The binder covered a mostly helical surface of a J domain-containing protein from Nitrospina, a mix of exposed hydrophobic side chains and charged ones. All structures and binding effects described here were computed, so they are a model's plausible estimates and not measurements.

Target sequence: MFDKLFDWMKKNEPSKEAPPETAELTPEAKQALIKNWYATLGVPEGSDLGTCRRAWKQLLAKYHKDLISEDDDAQQEASRMTQRINEAYRGLQDELF

Starting binder, a 63-residue minibinder: PSISKRKKIRKRILIPILKRQLEKEYKIFQKRLEKKGLSKEKRKRKEKNFKNYIKVKAYIFLD

The predicted pose of the binder on its target:
Amino acid sequence: MFDKLFDWMKKNEPSKEAPPETAELTPEAKQALIKNWYATLGVPEGSDLGTCRRAWKQLLAKYHKDLISEDDDAQQEASRMTQRINEAYRGLQDELF
Amino acid sequence: PSISKRKKIRKRILIPILKRQLEKEYKIFQKRLEKKGLSKEKRKRKEKNFKNYIKVKAYIFLD
């Protein structure tokens, strides 16, 4: 179980199983996604990658333990938020950096 | 000698240590999951969330 999971860790890459496909969007739709990704991370539009990465890590740490919470509602919220912030960080990485 | 090369070597040393720690947590998680008697669907959801938990913990530890 853990062997395949740990292989990606050797590359030091943020993990998302399926990347969002944004290459075929209009420029206006892509800009709206980018704006939403910055907002999701809670950073100003145009923030550099280091700023985005620090915000992303803070959000991961905020929800981290709730992923195994005994409170099912807290666990589901942490799962939803982790997916959302990972998509935002990866989207900014792929499109701008 | 680059900063990237030193970080790569550090990760090669730390990954086995982290793997052993997470395997212990997984065994505890599995025992608790079996005691709860959850439906197949809810058990799959709990396993997915544990997988996400270890990914996040690993990233924090190795960064």

The binder's first helix lay across target M1, F2, D3 and F6. Its second helix ran from target D72 and Q75, past I68, L67 and H64, to W56 and K57, and also reached L5, W8 and M9. Each round altered the working design, the best one found up to then, and was judged against it. Swaps always refer to binder residues.

## Round 1: position 7

With K7->R introduced, the model predicted steady binding. Neither the lysine nor the arginine made lasting contact with the target from this spot on the first helix, and the positive charge was unchanged. The swap was not kept.

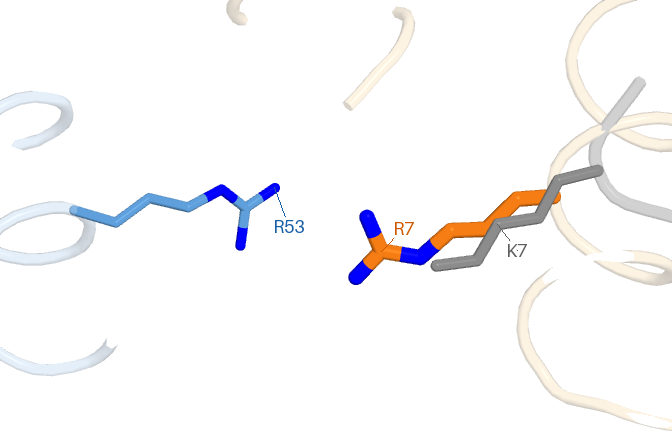
The K7->R swap near target R53, with the old side chain in gray, the new one in orange and target residues in blue. These views use one predicted model apiece and draw its polar contacts as dashes; the discussion ignores those that don't recur across predictions.

## Round 2: position 26

The binder was modified through Y26->F, and its predicted affinity fell. On the first helix, the tyrosine had rested against target M1 and F2, whereas phenylalanine reached only F2. The salt bridge from binder K55 to target E17 also disappeared. Removing the hydroxyl may have weakened the hold on the target's N-terminus, and the tyrosine stayed.

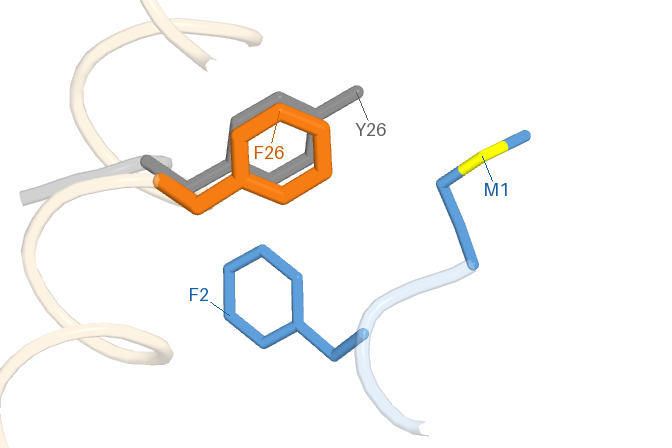
The Y26->F swap with target M1 and F2.

## Round 3: position 19

The K19->R variant matched the working design in computed affinity. Like lysine, arginine formed a salt bridge with target D3 and leaned on target F6. Both offer a positive tip on a long aliphatic stem, which probably made them interchangeable at this first-helix site. Lysine was retained.

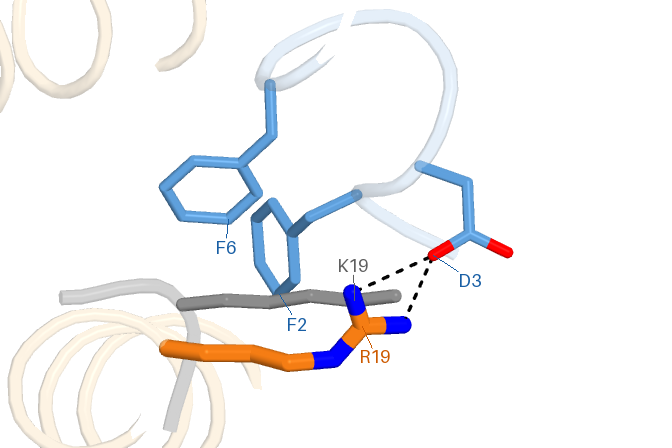
The K19->R swap with target F2, D3 and F6.

## Round 4: position 15

Introducing I15->H gave looser binding in the model. The isoleucine, on the first helix, had only grazed target M9 and K10, and histidine made no persistent contact. Elsewhere, binder I54 lost target F2, binder Y59 lost target W56, and binder K55 gave up its salt bridge to target E17 while meeting P14. A polar ring in place of a branched hydrocarbon may have disturbed how the helices sat on the target. The swap was dropped.

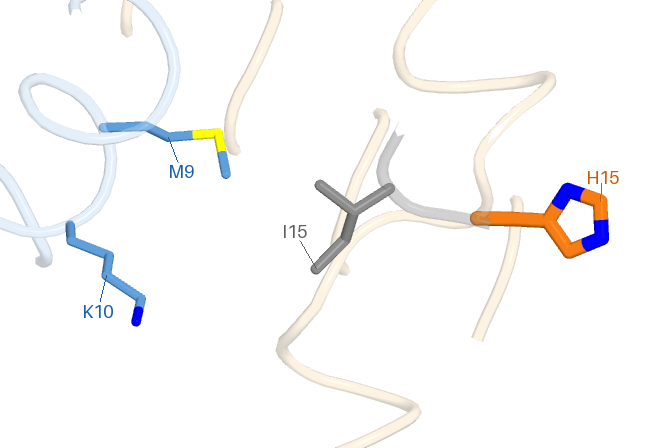
The I15->H swap with target M9 and K10.

## Round 5: position 57

After K57->N, predicted affinity held steady. The lysine, on the second helix, had lain against target H64, which the shorter asparagine hardly reached. Binder Y26 lost target M1, binder Y59 lost target K57, and binder E23 came close to the like charge of target D3. The contacts do not explain why these changes cost so little. The working design was unchanged.

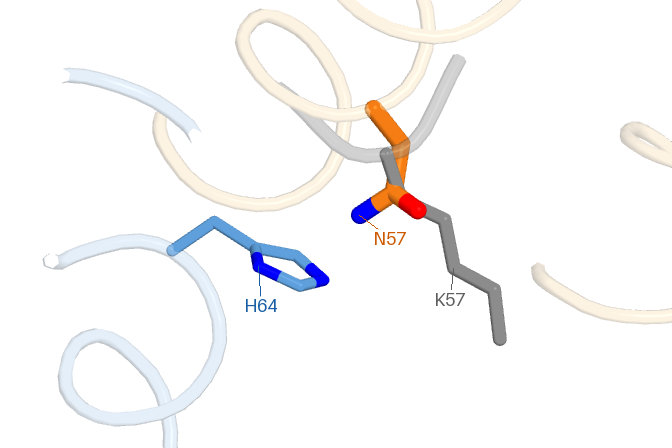
The K57->N swap with target H64.

## Round 6: positions 23 and 53

A variant combining E23->G and Y53->F had lower computed affinity than the working design. Glycine gave up most of the glutamate's contact with target F2, while phenylalanine kept the tyrosine's contacts with target H64, L67 and I68. Binder K55 lost its salt bridge to target E17, and binder K57 lost target H64. Glycine tends to destabilize a helix, but this round could not separate the swaps. Neither was kept.

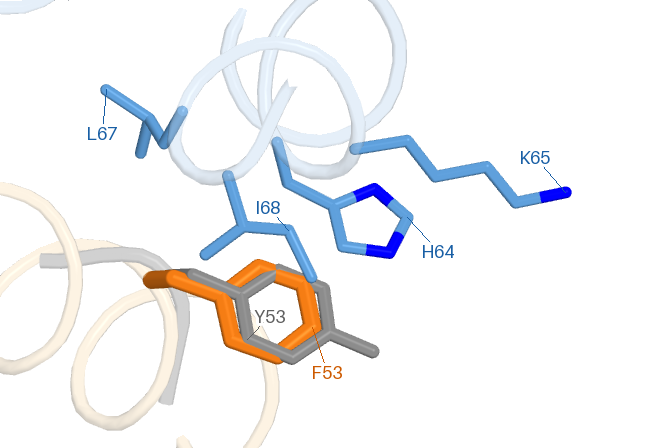
The Y53->F swap with target H64, K65, L67 and I68.

## Round 7: position 63

With D63->N in place, the model predicted tighter binding. The aspartate, in the loop that ends the binder, had formed a salt bridge with target K57. Asparagine met the same residue through a backbone hydrogen bond. Exposed salt bridges often contribute little because water competes for both charges, so a neutral amide may have let the terminus settle more favorably. N63 entered the working design.

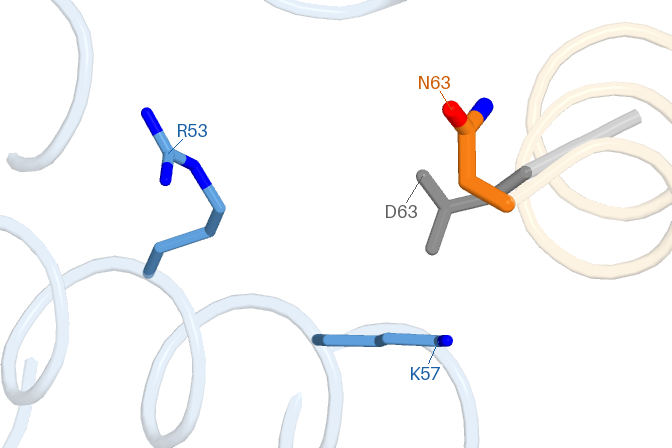
The D63->N swap with target R53 and K57.

## Round 8: position 7

The K7->R swap was applied to the updated design, and predicted affinity stayed level. As before, neither side chain engaged the target consistently, so the exchange had little to act on. It was not adopted.

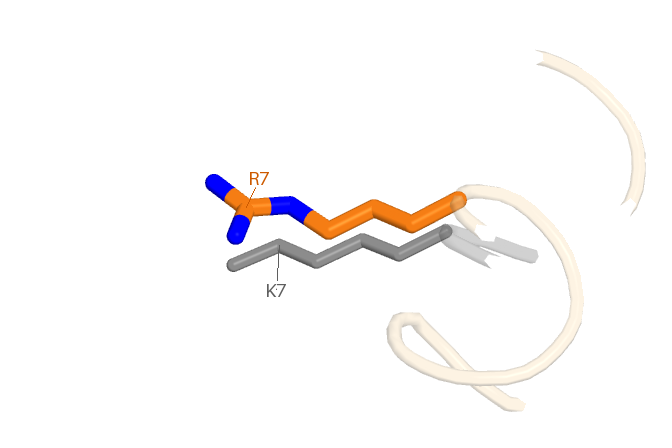
The K7->R swap, with no target residue near enough to be drawn.

## Round 9: position 52

For the N52->W variant, computed affinity decreased relative to the working design. The asparagine, on the second helix, had only brushed target L67. Tryptophan reached target P14, E17, L67 and T82, and formed a hydrogen bond with T82. Binder Y53 and K57 also gained backbone hydrogen bonds with target H64, and binder I60 gained contact with it.

These gains do not account for the decline. One possibility is that the large, rigid ring could be accommodated only with strain. The swap was set aside.

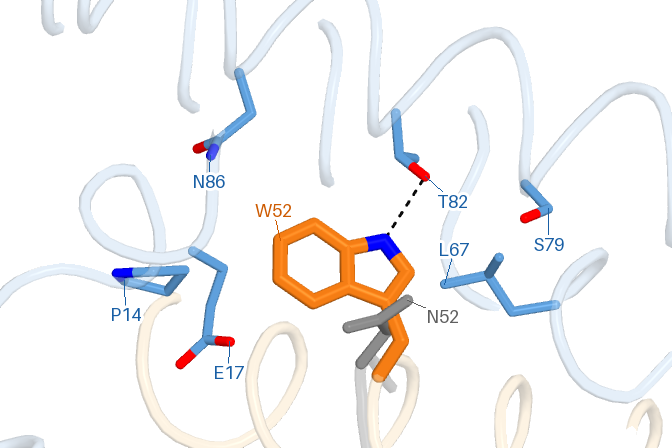
The N52->W swap with target P14, E17, L67, S79, T82 and N86.

## Round 10: position 52

Introducing N52->L led to tighter predicted binding. Where asparagine had scarcely met target L67, leucine nestled against both L67 and T82. Leucine suits a helix and can cover the nonpolar parts of these residues without tryptophan's bulk. Together, the variants suggested a site that wanted a hydrophobic side chain of moderate size. L52 was carried forward alongside N63.

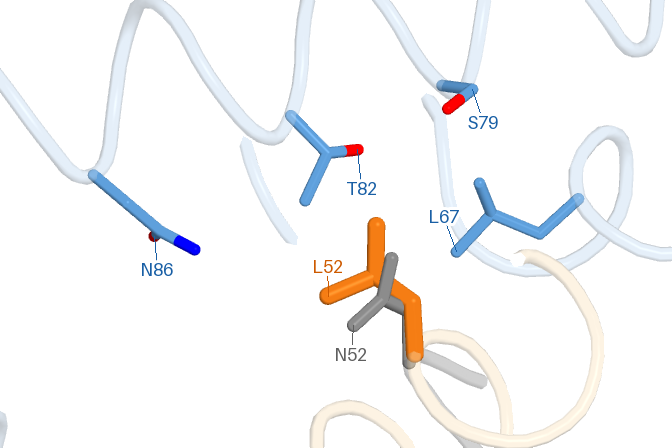
The N52->L swap with target L67, S79, T82 and N86.

## Round 11: position 59

The binder was changed by Y59->D, and its modelled affinity held. Near the end of the second helix, tyrosine had covered target W56, K57 and L60, while aspartate kept only W56. Binder Y53 gained a backbone hydrogen bond with target H64, and binder V56 reached target L67. Those gains, or the positive charge of target K57 nearby, may have offset the loss of the ring. Tyrosine remained.

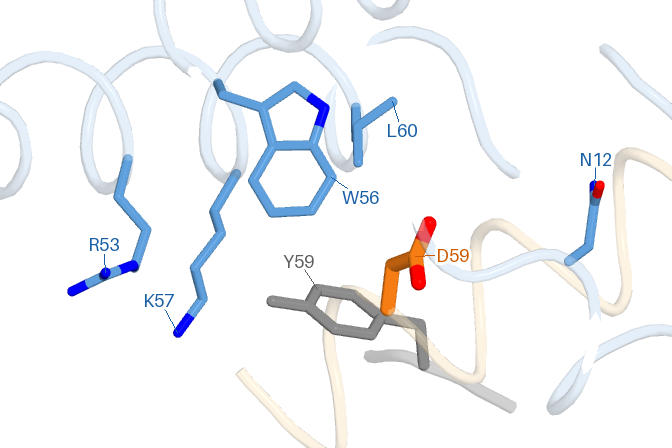
The Y59->D swap with target N12, R53, W56, K57 and L60.

## Round 12: positions 7 and 60

The variant carrying K7->R and I60->L exceeded the working design in computed affinity. Position 7 still had no lasting contact with the target. On the second helix, leucine kept the isoleucine's contacts with target L60, A61 and H64 and added target K57.

Leucine branches farther from the backbone, which may have helped it reach the lysine's stem. The neutral results for K7->R alone point toward position 60, although I60->L was never tested by itself. Both swaps joined the working design.

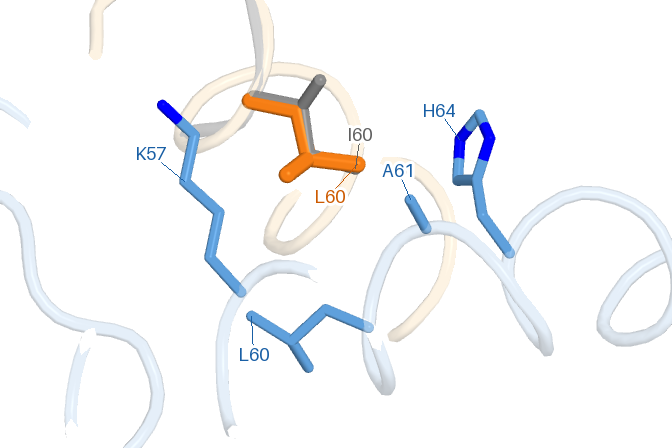
The I60->L swap with target K57, L60, A61 and H64.

## Round 13: position 55

With K55->Q introduced, binding was predicted to stay the same. In this design the second-helix lysine lay against target L5 and W8, without its earlier salt bridge. Glutamine touched target W8 and P14 and formed a hydrogen bond to the backbone of S15. Binder Y26 gained target L5 and binder K27 gained F2, while binder I15 and L18 lost target F6 and binder K51 lost M1. This looked like an even trade, and lysine stayed.

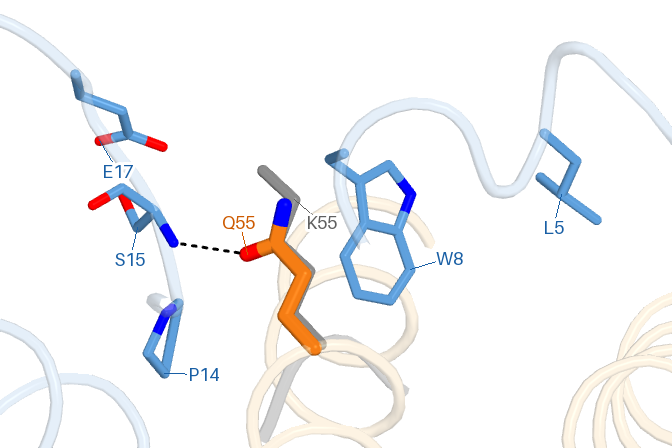
The K55->Q swap with target L5, W8, P14, S15 and E17.

## Round 14: position 59

Through Y59->F the binder lost a hydroxyl, and its predicted affinity was about unchanged. Both rings contacted target P14, W56 and L60, but phenylalanine exchanged E13 for R53 and K57. Binder K51 lost target M1, and binder L60 lost target K57. Given the aspartate result too, the position appeared tolerant of quite different chemistry. The swap was not kept.

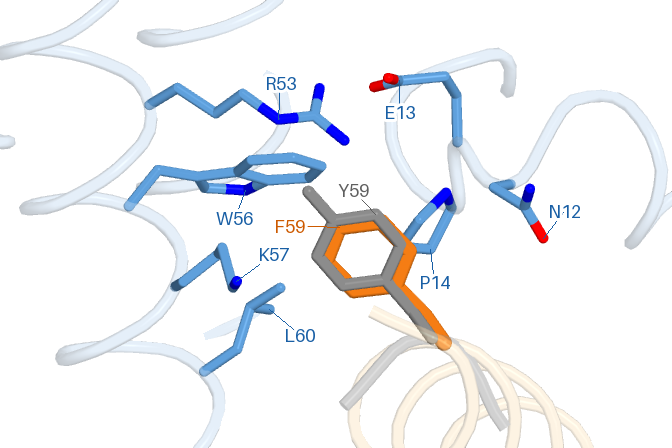
The Y59->F swap with target N12, E13, P14, R53, W56, K57 and L60.

## Round 15: position 53

The Y53->F variant was on a par with the working design in computed affinity. The ring still sat against target H64, L67 and I68, now with a backbone hydrogen bond to H64. Binder K55 gained target P14, while binder I15 and L18 lost target F6 and binder I54 lost F2. The hydroxyl seemed dispensable, making E23->G the likelier cause of the decline in round 6, though the design had since changed. Tyrosine was retained.

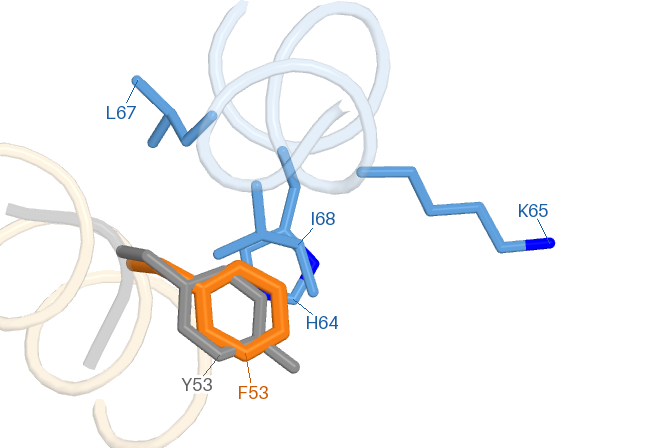
The Y53->F swap with target H64, K65, L67 and I68.

## Round 16: positions 8 and 57

Introducing K8->A and K57->G together left modelled binding steady. Position 8, on the first helix, stayed out of regular contact. Glycine replaced the lysine's contact with target H64 by a backbone hydrogen bond, and binder Y53 gained one too. Binder K55 reached target E17 and binder Y59 reached target K57, but binder I54 lost target F2, and binder L60 lost target K57 and H64. As in round 5, the binder's K57 side chain seemed expendable. Neither swap was adopted.

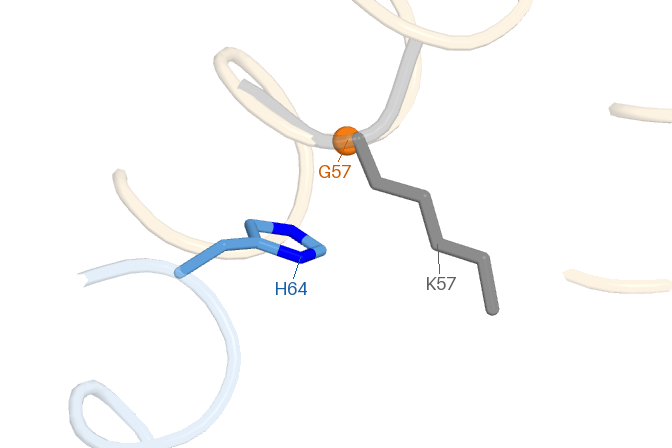
The K57->G swap with target H64.

## Round 17: position 26

After Y26->E, predicted affinity held level. Glutamate preserved the tyrosine's contacts with target M1 and F2, although binder I54 lost target L5. An aromatic ring was apparently unnecessary. Tyrosine and glutamate both have polar tips and both reached M1, which might explain why phenylalanine fared worse, but that comparison spans different working designs. The swap was not kept.

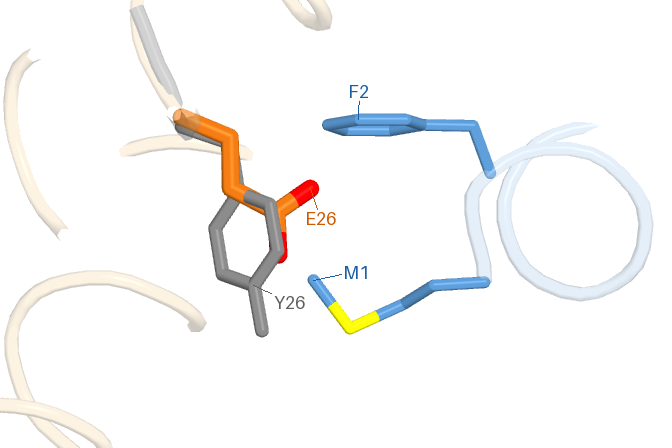
The Y26->E swap with target M1 and F2.

## Round 18: position 45

The R45->Q variant matched the working design in computed affinity. Arginine had leaned on target Q76 from the second helix, and glutamine made no sustained contact. Binder R32 gained a salt bridge with target E70, binder Y59 exchanged target L60 for K57, and binder L60 lost target H64. The arginine's contact was probably minor or easily offset, and the working design stood.

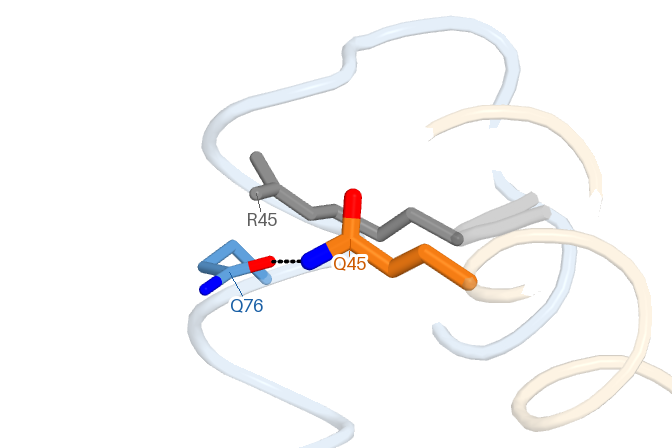
The R45->Q swap with target Q76.

## The resulting design

The best design came from round 12 and carried K7->R, N52->L, I60->L and D63->N. It was predicted to bind far better than the starting binder, with a confidently modelled interface.

Final sequence: PSISKRRKIRKRILIPILKRQLEKEYKIFQKRLEKKGLSKEKRKRKEKNFKLYIKVKAYLFLN

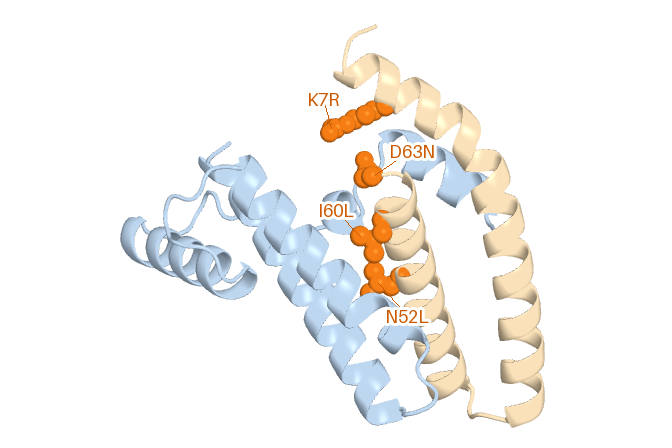
The whole final complex, with the target in pale blue, the binder in pale orange and side chains that differ from the start as orange spheres.

## What this target wants

The predictions favored a well-fitted hydrophobic face on the second helix. That meant leucine at binder position 52 against target L67 and T82, an aromatic ring at 53 against H64, L67 and I68, and probably leucine at 60 against target K57, L60, A61 and H64. At position 63, neutral asparagine was preferred to aspartate. Binder F50, I54, V56 and A58 completed this face but were never varied.

On the first helix, the modelled interface placed binder I15, L18 and L22 against target F6, and binder E23 and Y26 against target F2. Lysine or arginine at 19 paired with target D3. Binder K36, K42 and K46 met target E70 and D72, and binder N49 formed hydrogen bonds with target Q75, Q76 and S79, though the value of these outer contacts went untested.

Binder positions 7, 8, 45, 55, 57 and 59 tolerated the replacements tried. The predictions argued against tryptophan at 52, histidine at 15, phenylalanine at 26 and, less certainly, glycine at 23. Overall they favored side chains sized to their site, since extra contacts or a salt bridge did not by themselves raise predicted affinity.